# Fitting a nanobody to the strands and loops of a DUF2531 protein

The site on this bacterial DUF2531 family protein posed a mixed chemical problem. Its strands carried leucines and aromatic rings, with charged and polar side chains among them and in the adjoining loops. A binder had to cover greasy surface while leaving those charges either solvated or paired.

Target sequence: MTLLSSLLLTVALTGQASPPTPDPVVNDAVSVCQQFVHVRLGNAVKPDEIRVQPVPKRAGEWLVDGKIKGPEGPLLFACLLRQGERWELLNFSLWAPQPLNSA

Starting nanobody (VHH): QLQLVESGGGLVQAGGSLRLSCTASGFVYTMGWFRQGPGKEREFVASIYVKSGNTYYADSVKGRFTISRDNAKNTLYLQMNSLKSEDTAVYYCAALPEEIDGYVVFDILYDYWGKGTRVTVSS

Predicted starting complex, target first:
Amino acid sequence: MTLLSSLLLTVALTGQASPPTPDPVVNDAVSVCQQFVHVRLGNAVKPDEIRVQPVPKRAGEWLVDGKIKGPEGPLLFACLLRQGERWELLNFSLWAPQPLNSA
Amino acid sequence: QLQLVESGGGLVQAGGSLRLSCTASGFVYTMGWFRQGPGKEREFVASIYVKSGNTYYADSVKGRFTISRDNAKNTLYLQMNSLKSEDTAVYYCAALPEEIDGYVVFDILYDYWGKGTRVTVSS
């Protein structure tokens, strides 16, 4: 069980029952990163398990990462982005995960 | 002040093996290896997230290199097998004392760096 996957959020909503509105910055970062994933791999791919987090001590920079389920196995991707009126891709990486117990 | 000290570099024939070590002087959440070959940009080699032990590898070293860590000694290792001439580089240990929950493959994210240890693979 994740820290607050279900238990805490049900208690915290005493007023408005509306679902939380996603942070616009988070939505923008995901959208920009997905565009670059699609440029690299084509529009048919469906990124999954997407995480977004600010980079500590680097104001305006965001790390977006996730997985793609491909026919030859999973791929991992990561975008390093700088927030702005035009978001910047600072770096992009795509790789296949190594099997557990690799040698 | 976090310090990183690499060792284990040297000259080795293609097909051979080397083991690099890096000792950190303080607590870190993520450690990794980067390398810079002659005339090339610095590139990601491998990283390990200290809490889970999860590891990540560049495609170019997958199946040949193994990153590991001895938590008691606060020491990072890179076992390099089946070495090729293109593995010739200065290898850098890098560390993140801040928790980032994700794939930390970009050198710009790492706050602390060792001075590097040279690996030369001869044919």

Nothing was measured in a laboratory: every structure and outcome was a computed prediction. Residues are numbered sequentially along each chain, without an antibody scheme. Each step began from the working design, the best one up to that point.

## Step 1: Position 103

The replacement of Y to V at position 103 made the modelled interface deteriorate. The tyrosine had rested against target D65, L76 and W95, whereas the variant could not be placed reliably. A β-branched valine may have suited the local shape or backbone poorly.

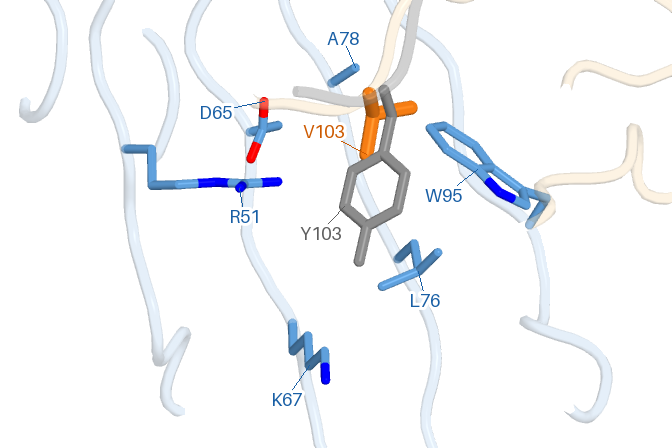
Y to V at position 103, with the old side chain gray, the new one orange, and target residues, including D65, L76 and W95, blue. In every panel, a dashed line is a polar contact in that particular model; some don't hold up in repeat predictions, and the text doesn't count them.

## Step 2: Positions 103 and 106

With Y to K at position 103 and F to H at position 106, the modelled interface deteriorated sharply. Binder F106 had nestled among target L63, A78, C79, L80, N91, F92 and S93. No convincing arrangement remained, plausibly because both new residues were more polar, though their effects were inseparable.

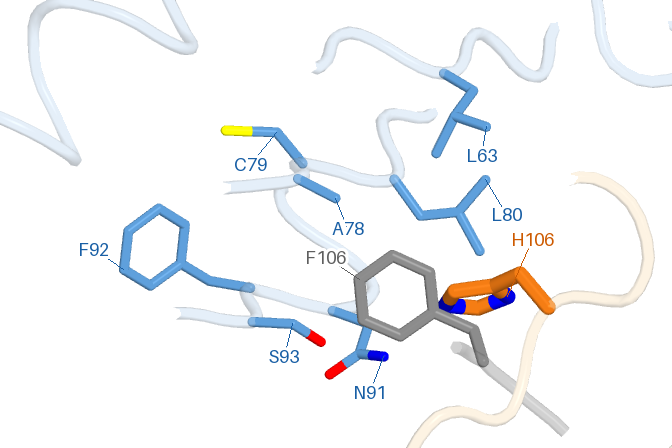
F to H at position 106, among target L63, A78, L80 and F92.

## Step 3: Positions 100 and 106

Pairing I to T at position 100 with F to V at position 106 caused the modelled interface to deteriorate. Binder I100 had touched target Q53 and P56. Both replacements removed nonpolar bulk, which might explain why the nanobody's placement became uncertain.

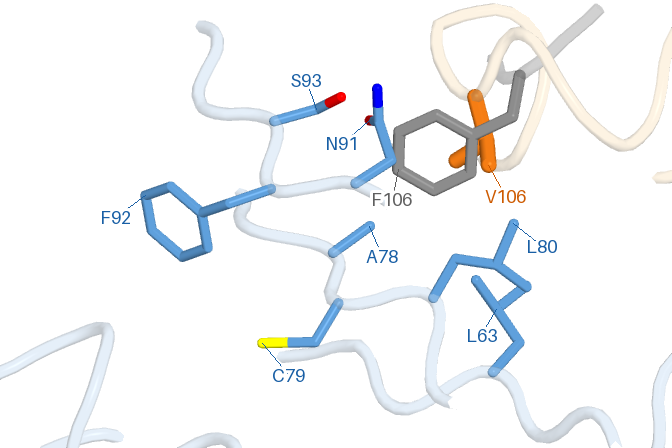
F to V at position 106, near target L63, L80 and F92.

## Step 4: Positions 108 and 109

After I to D at position 108 and L to Y at position 109, the modelled interface deteriorated. Binder I108 had leaned on target R58, and binder L109 on target V55 and L80. An aspartate could in principle pair with that arginine, but no dependable structure showed this, and either replacement could have been responsible.

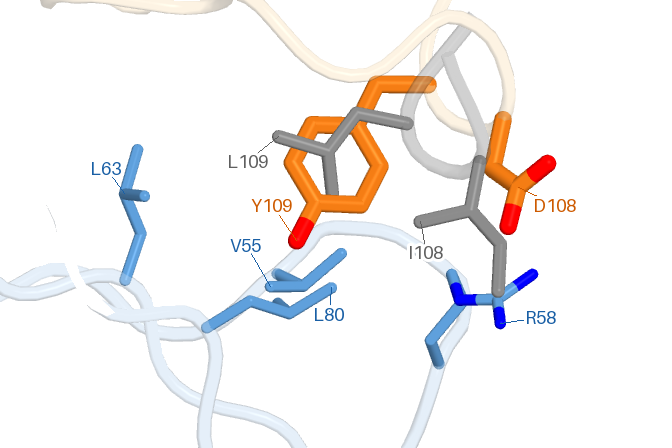
I to D at position 108 and L to Y at position 109, with target V55, R58, L63 and L80.

## Step 5: Positions 98 and 103

This step combined E to R at position 98 with Y to S at position 103, and the modelled interface deteriorated greatly. Binder E98 had touched target P56 and formed a salt bridge with K57. The new contacts were unresolved, but reversing the charge beside a lysine was a likely cost, perhaps compounded by serine's meagre nonpolar surface.

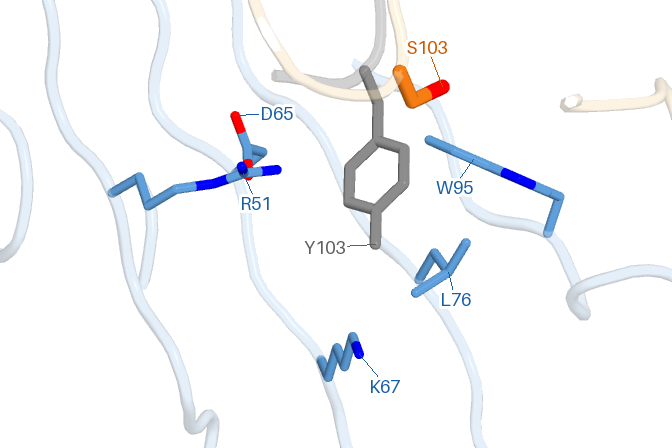
Y to S at position 103, laid onto the earlier design's pose, near target D65, L76 and W95.

## Step 6: Position 106

On its own, F to L at position 106 led the modelled interface to deteriorate, leaving no trustworthy placement. Leucine preserved the greasy character, so the target patch around L63, L80 and F92 apparently also favored phenylalanine's size or flat shape.

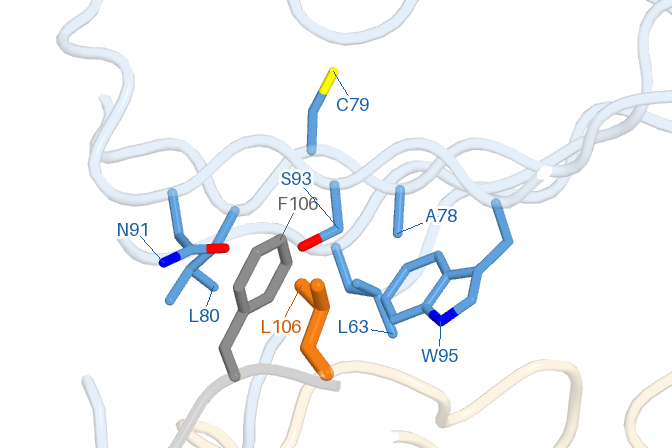
F to L at position 106, beside target L63, A78, L80 and S93.

## Step 7: Position 103

With Y to P at position 103, the modelled interface improved, and this variant succeeded the starting nanobody as the working design. Proline kept the contacts with target D65 and W95 while giving up L76. The aromatic ring was therefore dispensable. Proline may have held the loop in a suitable conformation, which valine could not enforce.

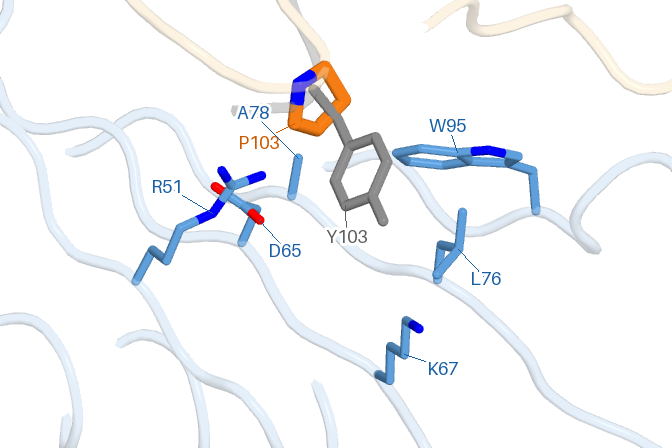
Y to P at position 103, alongside target D65, L76 and W95.

## Step 8: Position 106

Changing F to E at position 106 made the modelled interface deteriorate severely. No credible complex emerged. Where the ring had sat against target L63, A78 and L80, a carboxylate would presumably have shed water without gaining a countercharge.

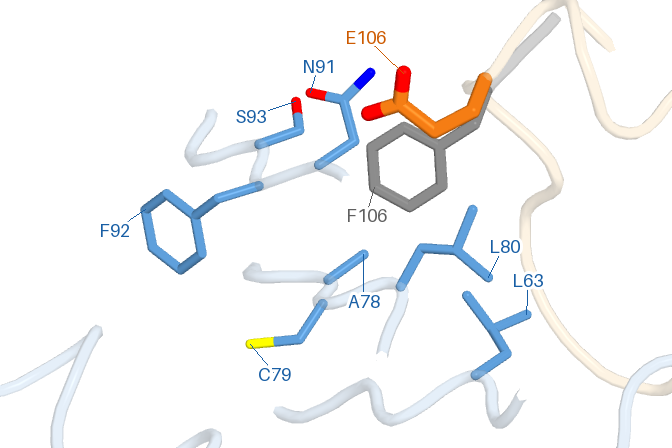
F to E at position 106, superimposed on the earlier design's pose, with target L63, A78 and L80.

## Step 9: Positions 98 and 106

Together, E to G at position 98 and F to Y at position 106 brought a large deterioration of the modelled interface, with the nanobody's position left in doubt. Glycine removed the partner for target K57 and could have loosened the loop. Tyrosine added a hydroxyl that the patch around target L80 might not accommodate. Either could have dominated.

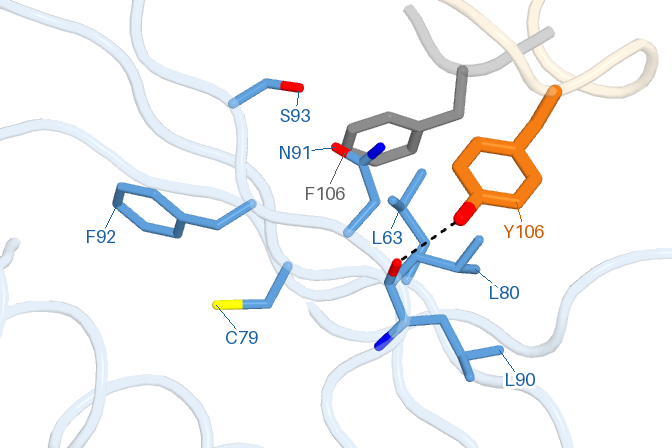
F to Y at position 106, near target L63, L80, L90 and F92.

## Step 10: Position 105

Following V to M at position 105, the modelled interface deteriorated markedly. The compact valine had lain against target W95, and the variant found no reliable fit. This suggested little room for a longer, more flexible side chain, even a hydrophobic one.

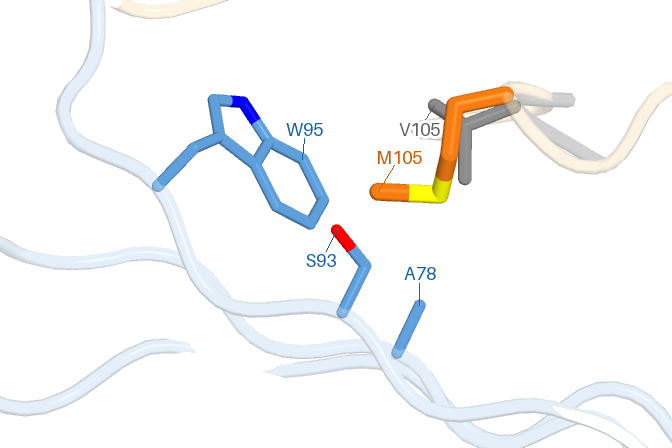
V to M at position 105, with target A78, S93 and W95.

## Step 11: Positions 49 and 108

The replacements Y to N at position 49 and I to S at position 108 improved the modelled interface, and both entered the working design. Binder position 49 had no persistent target contact before or after. At binder position 108, packing against target R58 gave way to a backbone hydrogen bond with it, while binder D101 lost its backbone hydrogen bond to target R51. The smaller serine may have eased the approach to R58, but neither replacement was tested alone.

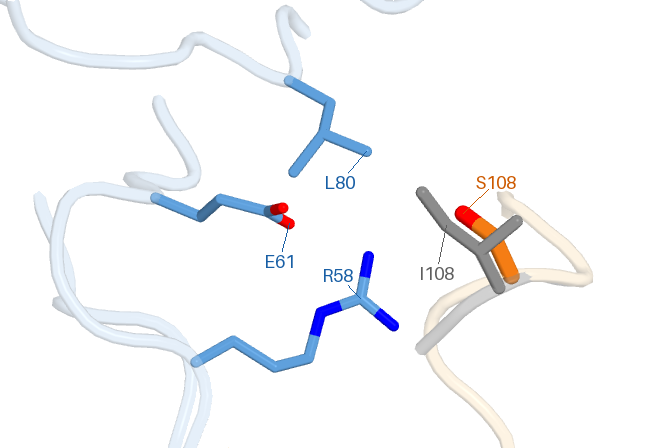
I to S at position 108, beside target R58, E61 and L80.

## Step 12: Positions 100 and 103

When I to N at position 100 accompanied P to Q at position 103, the modelled interface deteriorated steeply. Binder I100 had covered target P56, and binder P103 had met target D65 and W95. The variant had no well-defined placement, possibly reflecting lost nonpolar contact, lost proline rigidity, or both.

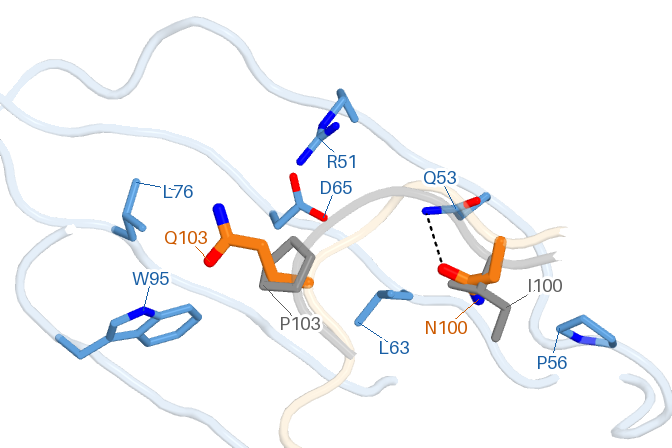
I to N at position 100 and P to Q at position 103, near target P56, D65 and W95.

## Step 13: Position 30

With T to N at position 30, the modelled interface improved, and the replacement was carried forward. Neither residue engaged the target consistently, so the contacts did not explain the gain.

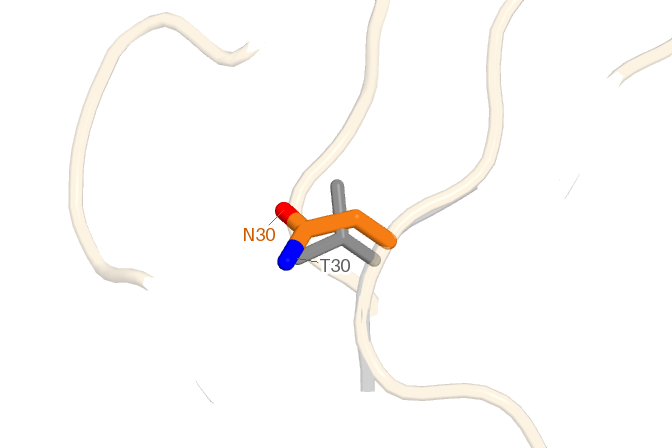
T to N at position 30, with no target residue close enough to draw.

## Step 14: Position 54

Exchanging N to S at position 54 left the modelled interface essentially unchanged, and the working design kept its asparagine. Neither side chain made lasting contact with the target. Elsewhere, binder D101 came to rest against target R51, without evident benefit.

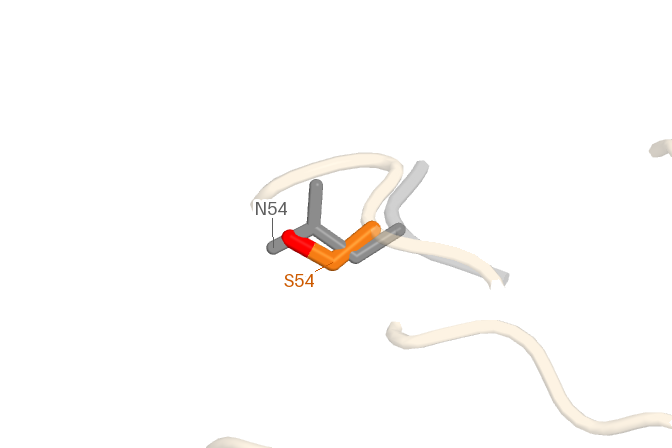
N to S at position 54, with no target residue within drawing range.

## Step 15: Positions 98 and 108

After E to D at position 98 and S to M at position 108, the modelled interface deteriorated. Aspartate retained the salt bridge to target K57 but no longer packed against that lysine. Methionine kept the backbone hydrogen bond to target R58 and reached L80, and binder D101 gained contact with target R51. The acid's shorter reach or the methionine's bulk may have outweighed those additions.

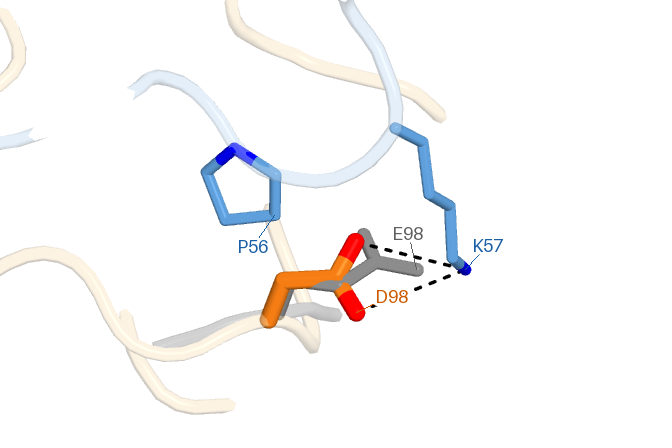
E to D at position 98, next to target P56 and K57.

## Step 16: Positions 28 and 101

Combining V to T at position 28 with D to E at position 101 improved the modelled interface, and both were retained. Binder position 28 had no stable target contact in either form. Glutamate preserved the backbone hydrogen bond to target Q53 and added packing against R51, though no salt bridge. Its extra methylene may have helped, but a contribution from the threonine could not be excluded.

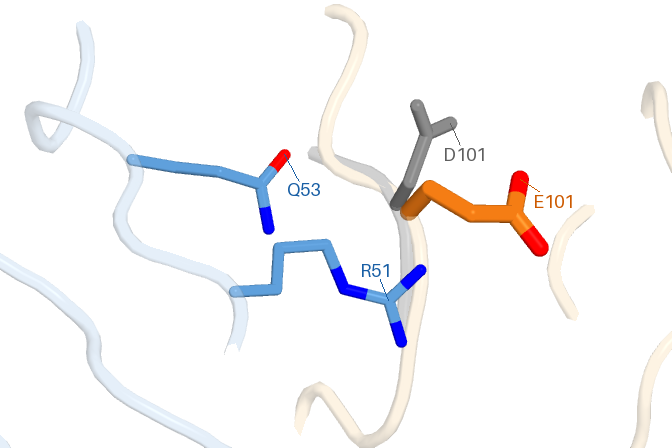
D to E at position 101, with target R51 and Q53.

## Step 17: Position 108

The single replacement S to Y at position 108 made the modelled interface deteriorate. Tyrosine touched target R58, E61 and L80 and hydrogen-bonded to E61. However, the backbone hydrogen bond to R58 disappeared, and binder L109 lost contact with target L80. The large ring seemed to gain its contacts at the expense of more useful ones.

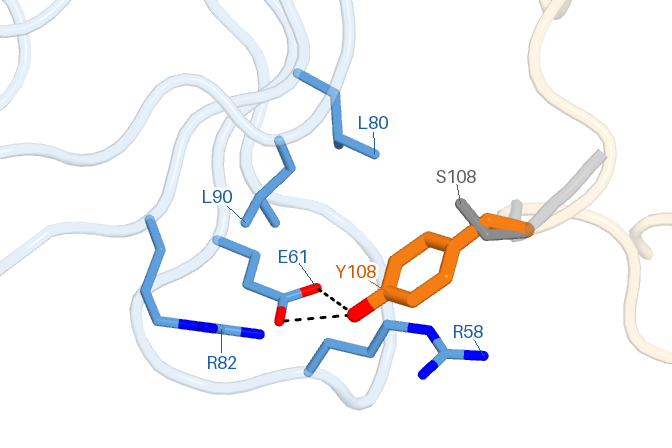
S to Y at position 108, among target R58, E61, L80 and R82.

## Step 18: Positions 101 and 106

With E to W at position 101 and F to M at position 106, the modelled interface deteriorated substantially. Tryptophan maintained the interactions with target R51 and Q53 and added packing on the latter. Methionine occupied the phenylalanine's site but missed target L63 and S93, and binder D59 no longer lay against target W95. Incomplete filling of that site was a plausible cause, although the tryptophan might also have contributed.

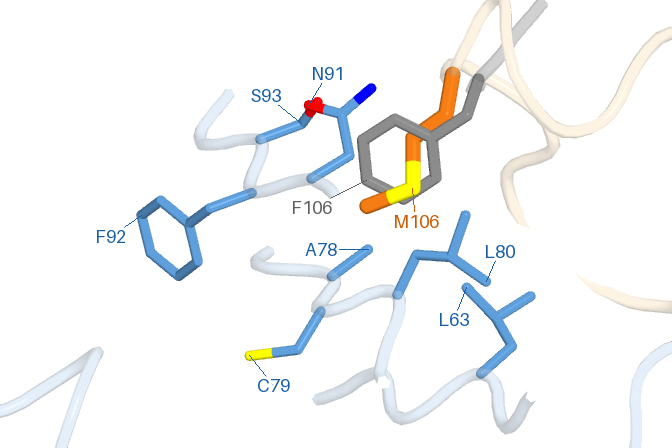
F to M at position 106, surrounded by target L63, L80, F92 and S93.

## What the target favored

The best design came from step 16, and its modelled interface was confidently predicted and greatly improved over the start. Its new residues were T28, N30, N49, E101, P103 and S108.

Final sequence: QLQLVESGGGLVQAGGSLRLSCTASGFTYNMGWFRQGPGKEREFVASINVKSGNTYYADSVKGRFTISRDNAKNTLYLQMNSLKSEDTAVYYCAALPEEIEGPVVFDSLYDYWGKGTRVTVSS

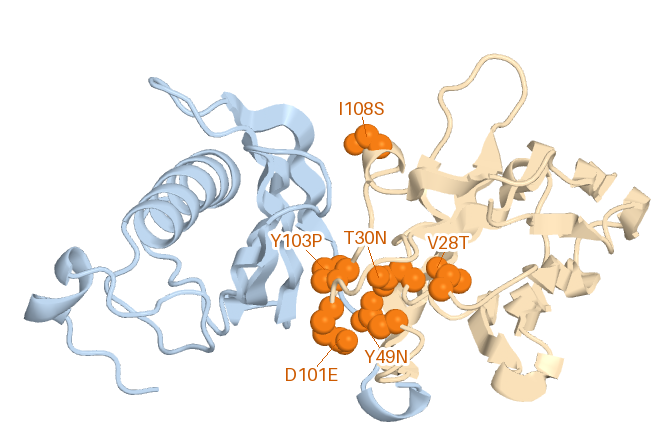
The final complex, with the target pale blue, the binder pale orange, and side chains that differ from the start as orange spheres.

Most of the interface came from the nanobody's long CDR3 loop, including a salt bridge from binder D111 to target R58. Outside that loop, binder Y56 met target L76, binder Y57 and K62 met target Q98, and binder D59 engaged target W95 and the A96 backbone. Those particular residues were never varied.

The predictions favored a phenylalanine at binder position 106, seated on the strands around target L63, L80 and F92. Beside target W95 they preferred a compact valine at binder position 105 and a proline at 103. With less certainty, because the evidence came largely from paired replacements, they favored binder glutamates at 98 and 101 facing target K57 and R51, aliphatic binder residues at 100 and 109 against target P56 and V55, and a small binder residue at 108, whose backbone could bond to target R58.

On the binder, the predictions argued against charge or a smaller aliphatic group at 106, extra length at 105, a bulky ring at 108, and probably loss of the acid at 98. Overall, they favored a closely fitted nonpolar center with acidic side chains near the target's basic edge.